# Minibinder design review: a Pseudanabaena beta-lactamase domain protein

The binder covered a surface made up of the target's N-terminal strand, a neighboring helix, a hydrophobic patch of sheet and several loops bearing arginines. The target was a beta-lactamase domain protein from Pseudanabaena, and the 92-residue minibinder met it mainly with two strands and its fourth helix. All structures and binding effects described here were computed, and none were measured.

Target sequence: MQRLILHPEGNILVDSPRFNAPLVKQLEAMGGIRYLYLTHRDDVADHEKFHDHFGCDRILHQDDIGSSTKNIEMQLTGTDPIAIAEDLLIIPVAGHTKGHTVLLYGQKYLFSGDHLAWSNRLNRLIAFENACWYSWEELGRSMQKLATYSFEWVLPGHGRRYYADRETMNLAMKECLKSWE

Starting binder: SLYDKFKEFFNAAPESALIVIDPENDKIYYAYDEEKMKKLIKSIDFDLEEAREILYEIFKENLGDDLSEEQIEADFEEFMEFFEELADEVYN

Computed backbone of the complex, before any changes:
Amino acid sequence: MQRLILHPEGNILVDSPRFNAPLVKQLEAMGGIRYLYLTHRDDVADHEKFHDHFGCDRILHQDDIGSSTKNIEMQLTGTDPIAIAEDLLIIPVAGHTKGHTVLLYGQKYLFSGDHLAWSNRLNRLIAFENACWYSWEELGRSMQKLATYSFEWVLPGHGRRYYADRETMNLAMKECLKSWE
Amino acid sequence: SLYDKFKEFFNAAPESALIVIDPENDKIYYAYDEEKMKKLIKSIDFDLEEAREILYEIFKENLGDDLSEEQIEADFEEFMEFFEELADEVYN
């Protein structure tokens, strides 16, 4: 299921599914979308159709731009965090792909794409080593970087969402980092 | 068949359902075609263990090539949570 972020300055759809009439009706009923935020190259699907229908700005890091995404409106660069609003921070986390980013809303809601998720089986936060296409070592450095931020929700593209207070989340992130020891 | 009814539900859910994050009201919820999805569930005679088993088999049959087993299991648990919440609304 896709994640829709309600925001006063316009709604954000996180990653692109197939363009289909039931989904489009739901998005219209919620006020449309201003941004189509693409966490990485593997979840771009029908991004052009969403852009054509909603007039939304598409966001993707330049290191994940391909032939189908070369004309998107907001091509992010570098490794430093990028603020797209006062409460919306995009953090580059190279690892799963070279241009993978996450979105942090209000230092509370982390939209993690394929970078980080909760595993009920393992009862911990994990990264997907067998689906890490670019660099597992770089993913670990990105995870260390991410652990310096504050959040209470992990909302992945694949995997379980996870809620914890900030202290508990900090401990959960430290446990996750043991995967690179 | 029971499988065919669950497959119809499976095909309807992922394409039309959203997880909505509403930070201003501190809410996370599902947005979906309530009438359609509840109608599909009402048409199926099942227990929860039977539903989980059949839906897991359907889920595995529709896997993308770029997903690990952990990603697949995690996506299934999210889908099953949605199904269970909806089923509870139908029968309670």

A script chose the mutations, all of them in the binder. Each variant was built from and compared with the baseline, meaning the best design up to that point.

## Pro23 to Ser and Phe82 to Tyr

The binder's loop residue Pro23 rested against target Tyr105 and Tyr109, while Phe82 in the fourth helix touched target Met1. Given Pro23 to Ser and Phe82 to Tyr, the variant was expected to fall short of the baseline in binding. Tyr82 still reached target Met1, but Ser23 lost target Tyr109, and salt bridges to target Arg3 and Arg161 disappeared elsewhere. Either mutation could have been responsible.

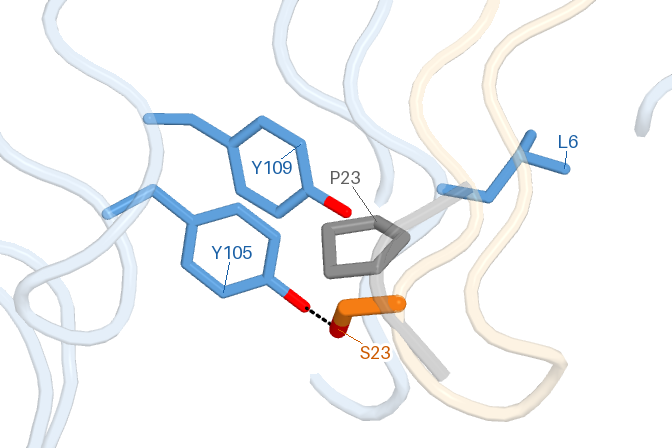
Pro23 to Ser beside target Tyr105 and Tyr109, with the old side chain gray, the new one orange and target residues blue. These views use one predicted model apiece and draw its polar contacts as dashes; the text goes by what most predictions agree on, which may be fewer bonds.

## Glu81 to Arg

Glu81, in the binder's fourth helix, formed salt bridges with target Arg160 and Arg161. The predicted affinity of the Glu81 to Arg variant came out behind that of the baseline. The new arginine put positive charge beside both target arginines, probably turning attraction into repulsion. Binder Glu73 and Glu78 also lost their salt bridges.

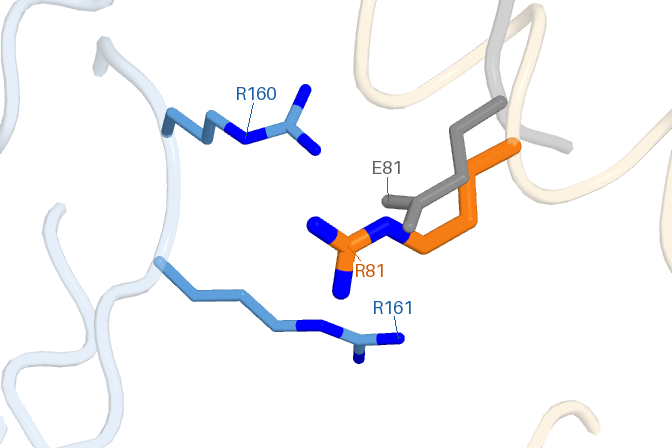
Glu81 to Arg beside target Arg160 and Arg161.

## Ile19 to Leu, Val20 to Arg and Ala31 to Gly

In the binder's first strand, Ile19 paired with the backbone of target Gln2 and Leu4, and Val20 lay against target Leu6 and Met30. Ala31, in the second strand, grazed target Gln26 and Met30. The computed binding outcome for these mutations was a large loss against the baseline. Leu19 kept the pairing, while Arg20 lay against target Leu4 and Met30. A charge on that hydrophobic surface was a plausible cause, although glycine may also have loosened the second strand.

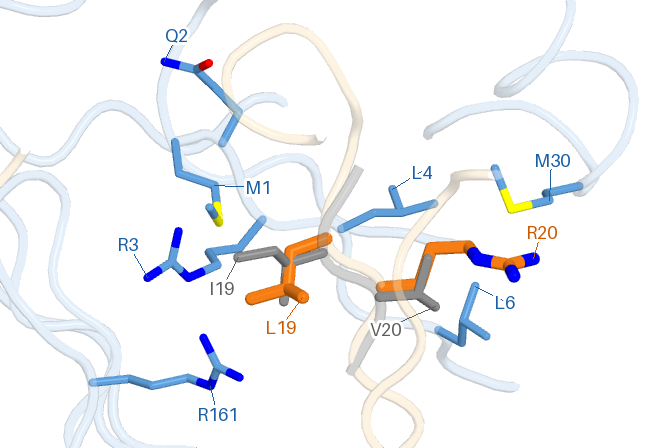
Ile19 to Leu and Val20 to Arg near target Gln2, Leu4, Leu6 and Met30.

## Gln71 to Met

Gln71, in the binder's fourth helix, sat against target Phe128 and His158. When the binder was modified through Gln71 to Met, its predicted affinity rose sharply, and this variant became the baseline. Methionine kept both neighbors and also reached target Asp114 and Ala131. Its flexible, nonpolar side chain probably filled the space beside these rings better than a polar amide had.

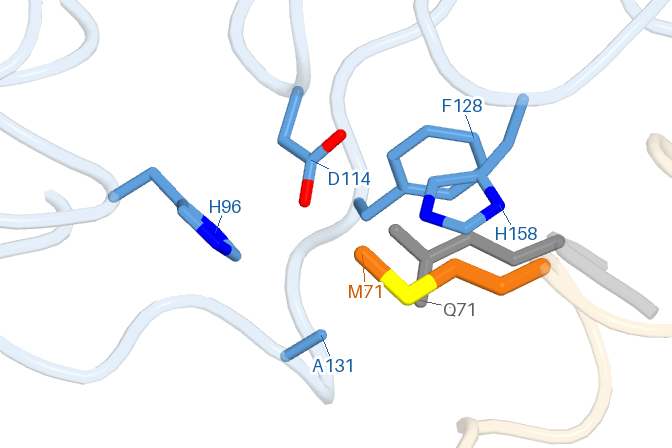
Gln71 to Met among target Asp114, Phe128, Ala131 and His158.

## Ala17 to Pro, Ile21 to Arg and Asp22 to Arg

Along the binder's first strand, Ala17 touched target Met1 and Asp22 touched target Leu6, while Ile21 nestled among target Arg3, Tyr109, Phe111 and Leu155. In the triple mutant, modelled binding was greatly diminished. Arg21 kept the backbone pairing but lost target Arg3 and Leu155, and binder Pro23 and Ile28 each lost an aromatic partner. Arginine probably suited this hydrophobic patch poorly, though its effect was not isolated.

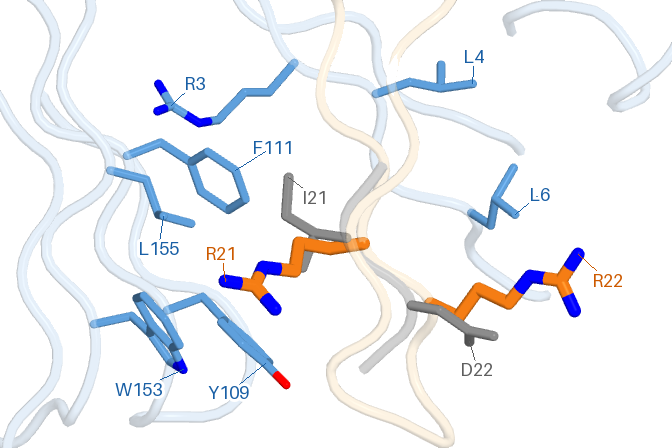
Ile21 to Arg and Asp22 to Arg near target Leu6, Tyr109, Phe111 and Leu155.

## Val20 to Asp and Glu81 to Thr

Binder Val20 contacted target Leu6 and Met30, and Glu81 held a salt bridge to target Arg160. With Val20 to Asp and Glu81 to Thr, the binder was predicted to grip the target far worse. Asp20 only brushed target Leu4 and Leu6, and Thr81 offered target Arg160 a hydrogen bond in place of the salt bridge. Lost hydrophobic contact and lost charge pairing may both have contributed.

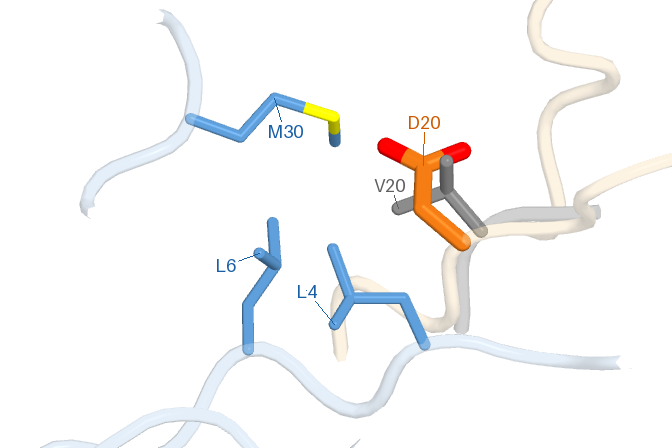
Val20 to Asp near target Leu4, Leu6 and Met30.

## Tyr29 to Phe

Tyr29, in the binder's second strand, made only glancing contact with target Leu6 and Met30. Given Tyr29 to Phe, the variant was expected to roughly equal the baseline in binding, and it was not carried forward. Phe29 still skimmed target Met30, and the hydroxyl appeared to have contributed little.

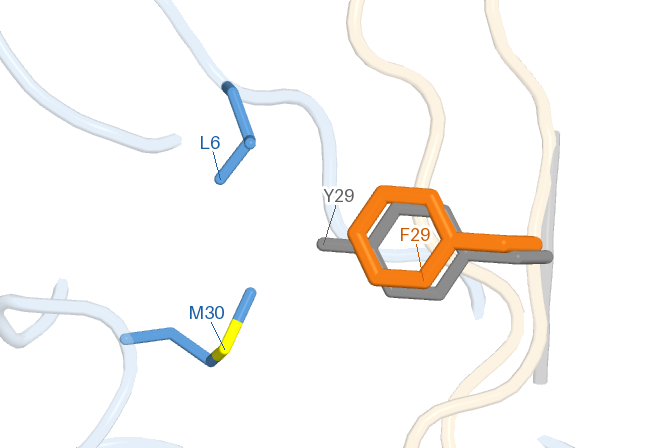
Tyr29 to Phe near target Leu6 and Met30.

## Met71 to Ser

Binder Met71 lay among target Asp114, Phe128, Ala131 and His158. Set against the baseline, the computed affinity of the Met71 to Ser variant came out behind. Serine retained only a faint contact with target Phe128, supporting the inference that this site favored a long, nonpolar side chain.

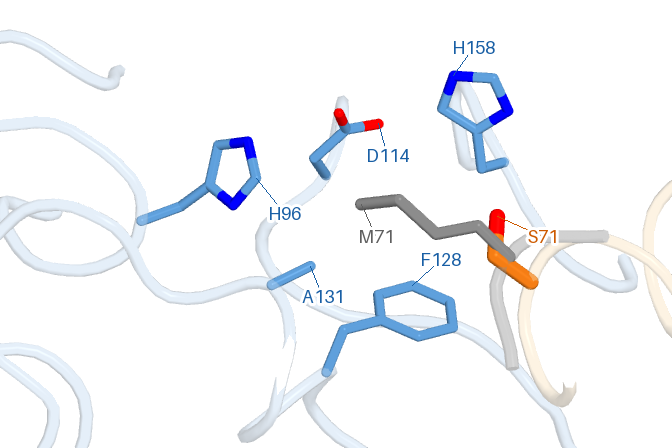
Met71 to Ser among target Asp114, Phe128, Ala131 and His158.

## Leu67 to Glu and Asp75 to Pro

The binder's loop residue Leu67 and helical Asp75 both touched target His158, with Asp75 also hydrogen-bonding to it. The predicted binding outcome for Leu67 to Glu with Asp75 to Pro was a heavy loss. Glu67 made no lasting contact, and Pro75 scarcely reached the histidine. Besides removing these contacts, the pair may have distorted the fourth helix, since proline lacks the amide hydrogen needed for helical hydrogen bonding.

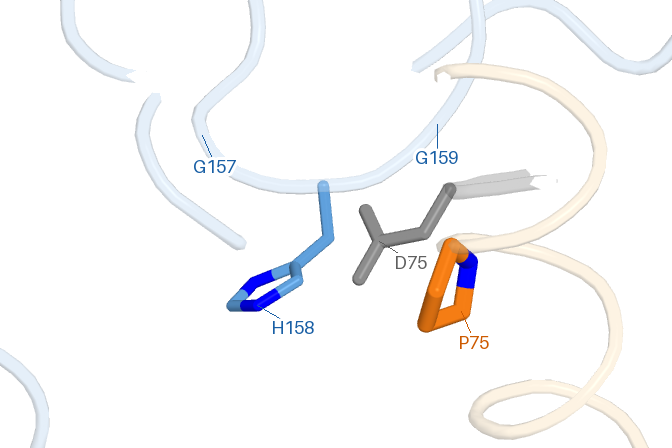
Asp75 to Pro beside target Gly157, His158 and Gly159.

## Leu18 to Arg

Leu18, in the binder's first strand, leaned on target Gln2, Leu23 and Leu27. Once the binder carried Leu18 to Arg, its modelled affinity fell. Of those target partners, the arginine kept only Leu23. A charged group was probably a poor match for the leucines of the target's helix.

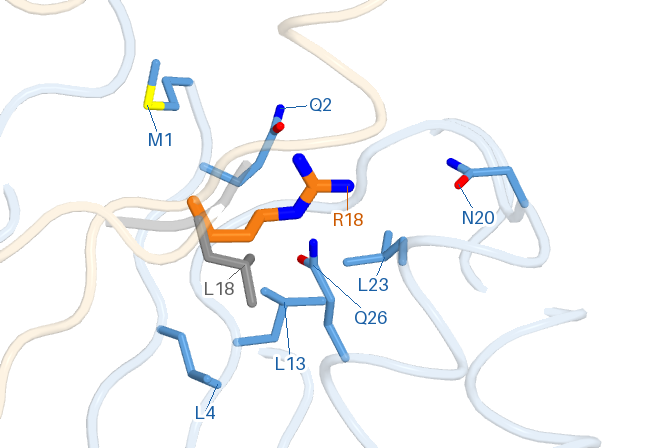
Leu18 to Arg near target Gln2, Leu4, Leu23 and Gln26.

## Asp75 to Gln and Glu81 to Asp

In the binder's fourth helix, Asp75 hydrogen-bonded to target His158 and Glu81 paired with target Arg160. In the mutant with Asp75 to Gln and Glu81 to Asp, predicted binding was enhanced, and both mutations joined Met71 in the baseline. Gln75 kept the hydrogen bond and Asp81 the salt bridge, while some nearby packing was lost. The contacts did not explain the gain, and neither mutation could be credited alone.

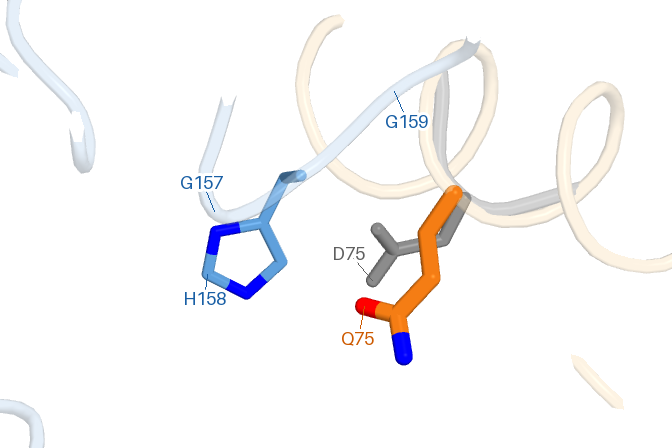
Asp75 to Gln beside target Gly157, His158 and Gly159.

## Ile28 to Val

Ile28, in the binder's second strand, touched target Tyr109, Trp153 and Arg161. With Ile28 to Val, the binder was computed to grip the target about as well as before, and the baseline stayed unchanged. The shorter side chain lost target Tyr109 but kept the other partners, which apparently sufficed. The hydrogen bond from binder Gln75 to target His158 also vanished without evident cost.

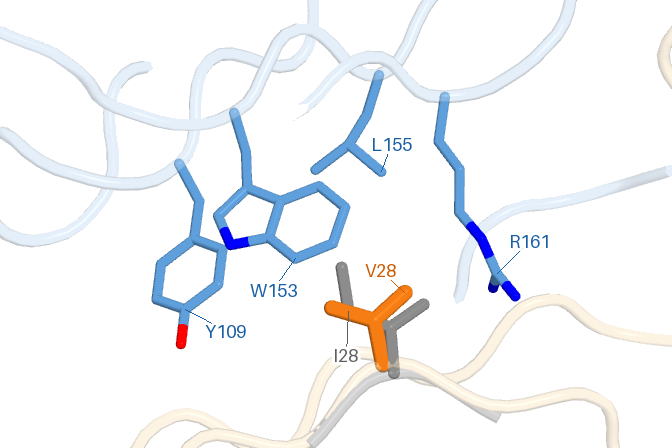
Ile28 to Val near target Tyr109, Trp153 and Arg161.

## Leu18 to Lys and Tyr32 to Phe

Binder Leu18 sat among target Gln2, Leu4, Leu23 and Leu27, while Tyr32 in the second strand just reached target Gln26. Given Leu18 to Lys and Tyr32 to Phe, the variant was expected to fall far short of the baseline in binding. It could not be placed reliably on the target, so no new contacts could be read. The earlier result with arginine at binder position 18 made lysine the likelier cause.

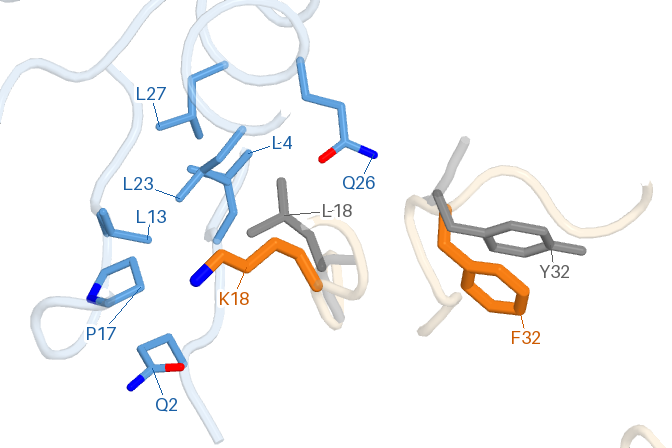
Leu18 to Lys and Tyr32 to Phe with target Leu4, Leu23, Gln26 and Leu27.

## Ile19 to Met, Tyr29 to Asp and Asp81 to Glu

Binder Ile19 lay against target Met1 and Arg3, Tyr29 grazed target Leu6 and Met30, and Asp81 paired with target Arg160. The predicted affinity of this variant came out far behind the baseline's. Met19 kept the strand pairing but lost target Met1, Asp29 had no stable contact, and Glu81 bridged to target Arg160 and Arg161. Since earlier baselines had carried Glu81, suspicion fell more on the strand mutations. Aspartate, a poor strand former, may have unsettled the binder's own sheet.

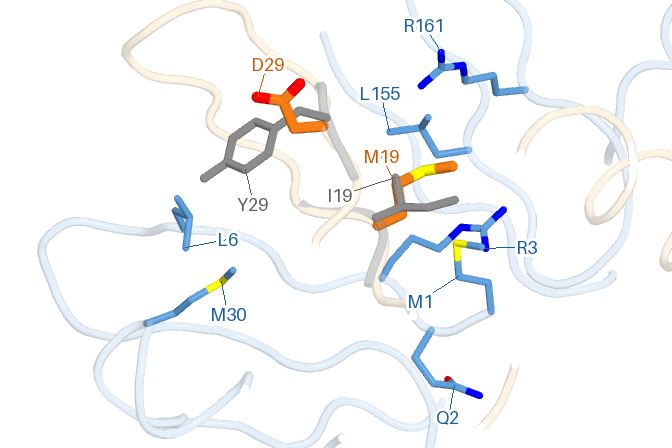
Ile19 to Met and Tyr29 to Asp near target Met1, Arg3, Leu6 and Met30.

## Val20 to Trp and Ala31 to Ser

Binder Val20 fitted against target Leu6 and Met30, and Ala31 lightly touched target Gln26. Relative to the baseline, the modelled binding outcome for Val20 to Trp with Ala31 to Ser was a large loss. No dependable bound arrangement emerged. Tryptophan may have been too bulky to let the strands pair, but there were no contacts to confirm this or to exclude a role for serine.

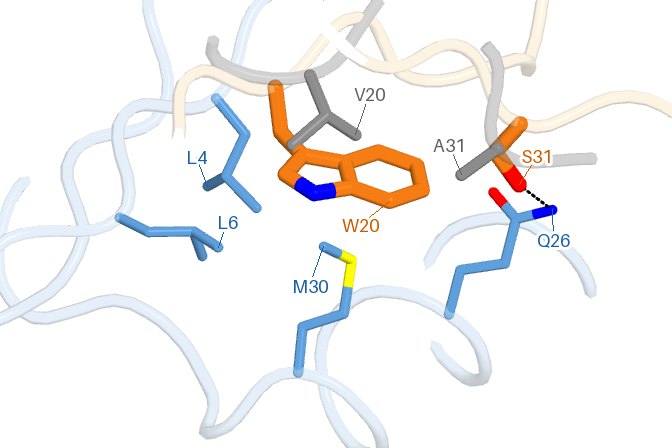
Val20 to Trp and Ala31 to Ser with target Leu4, Leu6, Gln26 and Met30.

## Ala17 to Val, Asp22 to Ser and Glu70 to Tyr

Binder Ala17 touched target Met1, Asp22 touched target Leu6, and Glu70 in the fourth helix rested on target Phe128. With the binder modified through these mutations, its computed affinity fell steeply. Val17 added a backbone hydrogen bond to target Gln2, Ser22 nearly lost target Leu6, and Tyr70 lay against target Asn130 in place of Phe128. The weakened packing may have outweighed the new bond, but no single cause could be identified.

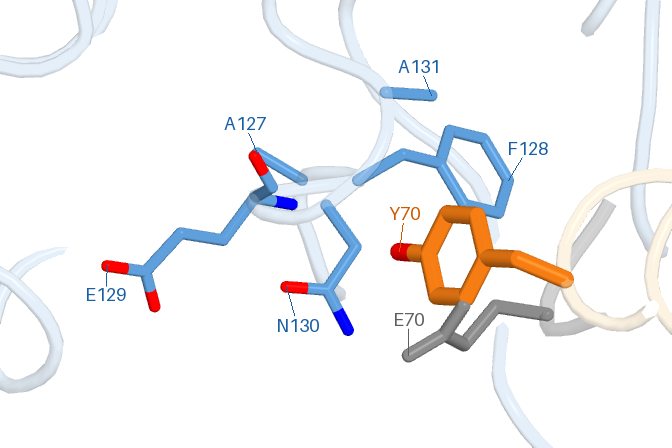
Glu70 to Tyr beside target Phe128, Glu129 and Asn130.

## Ile21 to Val

Binder Ile21 paired with the backbone of target Leu4 and Leu6, and contacted target Arg3, Tyr109, Phe111 and Leu155. In the Ile21 to Val mutant, predicted binding was essentially preserved, and the baseline kept isoleucine. Valine gave up target Arg3 and Leu155 but retained the pairing and the aromatic contacts, suggesting that a smaller branched hydrophobic residue was enough.

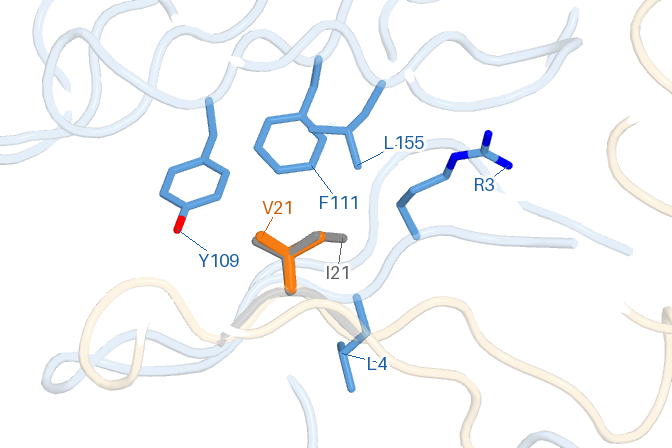
Ile21 to Val near target Arg3, Tyr109, Phe111 and Leu155.

## Ile28 to Val, Tyr30 to Trp and Glu77 to Asp

In the binder's second strand, Ile28 touched target Tyr109, Trp153 and Arg161, and Tyr30 touched target Met1. Glu77, in the fourth helix, contacted target Asn120 and formed a salt bridge with target Arg160. With these mutations, the binder was predicted to grip the target better, and the variant became the baseline.

Val28 gained a backbone hydrogen bond to target Arg161, Trp30 stayed on target Met1, and Asp77 traded its salt bridge for a hydrogen bond to the backbone of target Asn120. Binder Asp81 also gained a salt bridge to target Arg161. Ile28 to Val alone had made little difference, so the gain probably involved one or both of the other mutations.

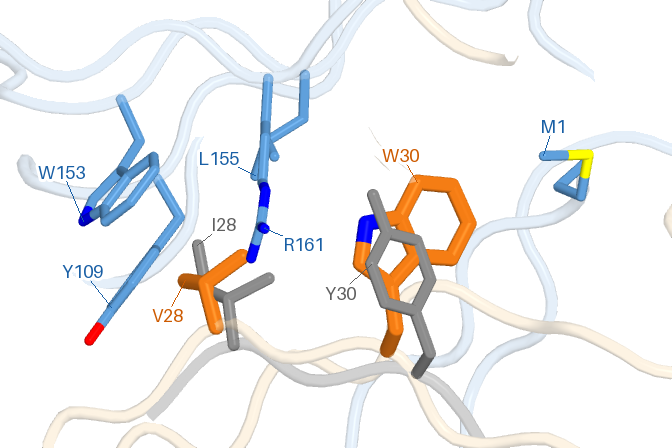
Ile28 to Val and Tyr30 to Trp near target Met1, Tyr109, Trp153 and Arg161.

## The resulting design

The best design overall carried Ile28 to Val, Tyr30 to Trp, Gln71 to Met, Asp75 to Gln, Glu77 to Asp and Glu81 to Asp. It was predicted to bind far better than the starting design, with a confidently modelled interface.

Final binder: SLYDKFKEFFNAAPESALIVIDPENDKVYWAYDEEKMKKLIKSIDFDLEEAREILYEIFKENLGDDLSEEMIEAQFDEFMDFFEELADEVYN

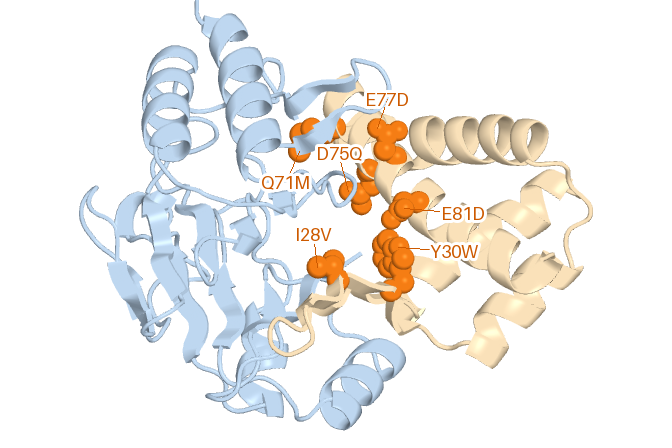
The whole final complex, with the target pale blue, the binder pale orange and side chains that differ from the start as orange spheres.

## What this target wanted from a binder

The predictions favored a first strand that paired with the target's N-terminal strand through binder positions 19 and 21 and carried moderately sized hydrophobic side chains: leucine at 18, isoleucine at 19, valine at 20, and isoleucine or valine at 21. In the second strand, they accepted isoleucine or valine at 28 against target Trp153, tyrosine or phenylalanine at 29, and an aromatic residue at 30 against target Met1.

On the binder's fourth helix, the clearest preference was for methionine at 71, beside target Phe128, Ala131 and His158. The predictions also favored an acidic residue at 81, facing target Arg160 and Arg161. Binder Gln75, Asp77, Asp81 and Trp30 were supported only as parts of combinations.

Positive charge at binder positions 18 and 81, and serine at 71, were each disfavored on their own. Charge or bulk at 20, arginine at 21, aspartate at 29 and proline at 75 all accompanied large predicted losses, although always alongside other mutations. Backbone pairing survived in several of the poorer variants, so the predictions favored keeping the pairing together with the hydrophobic fit around it.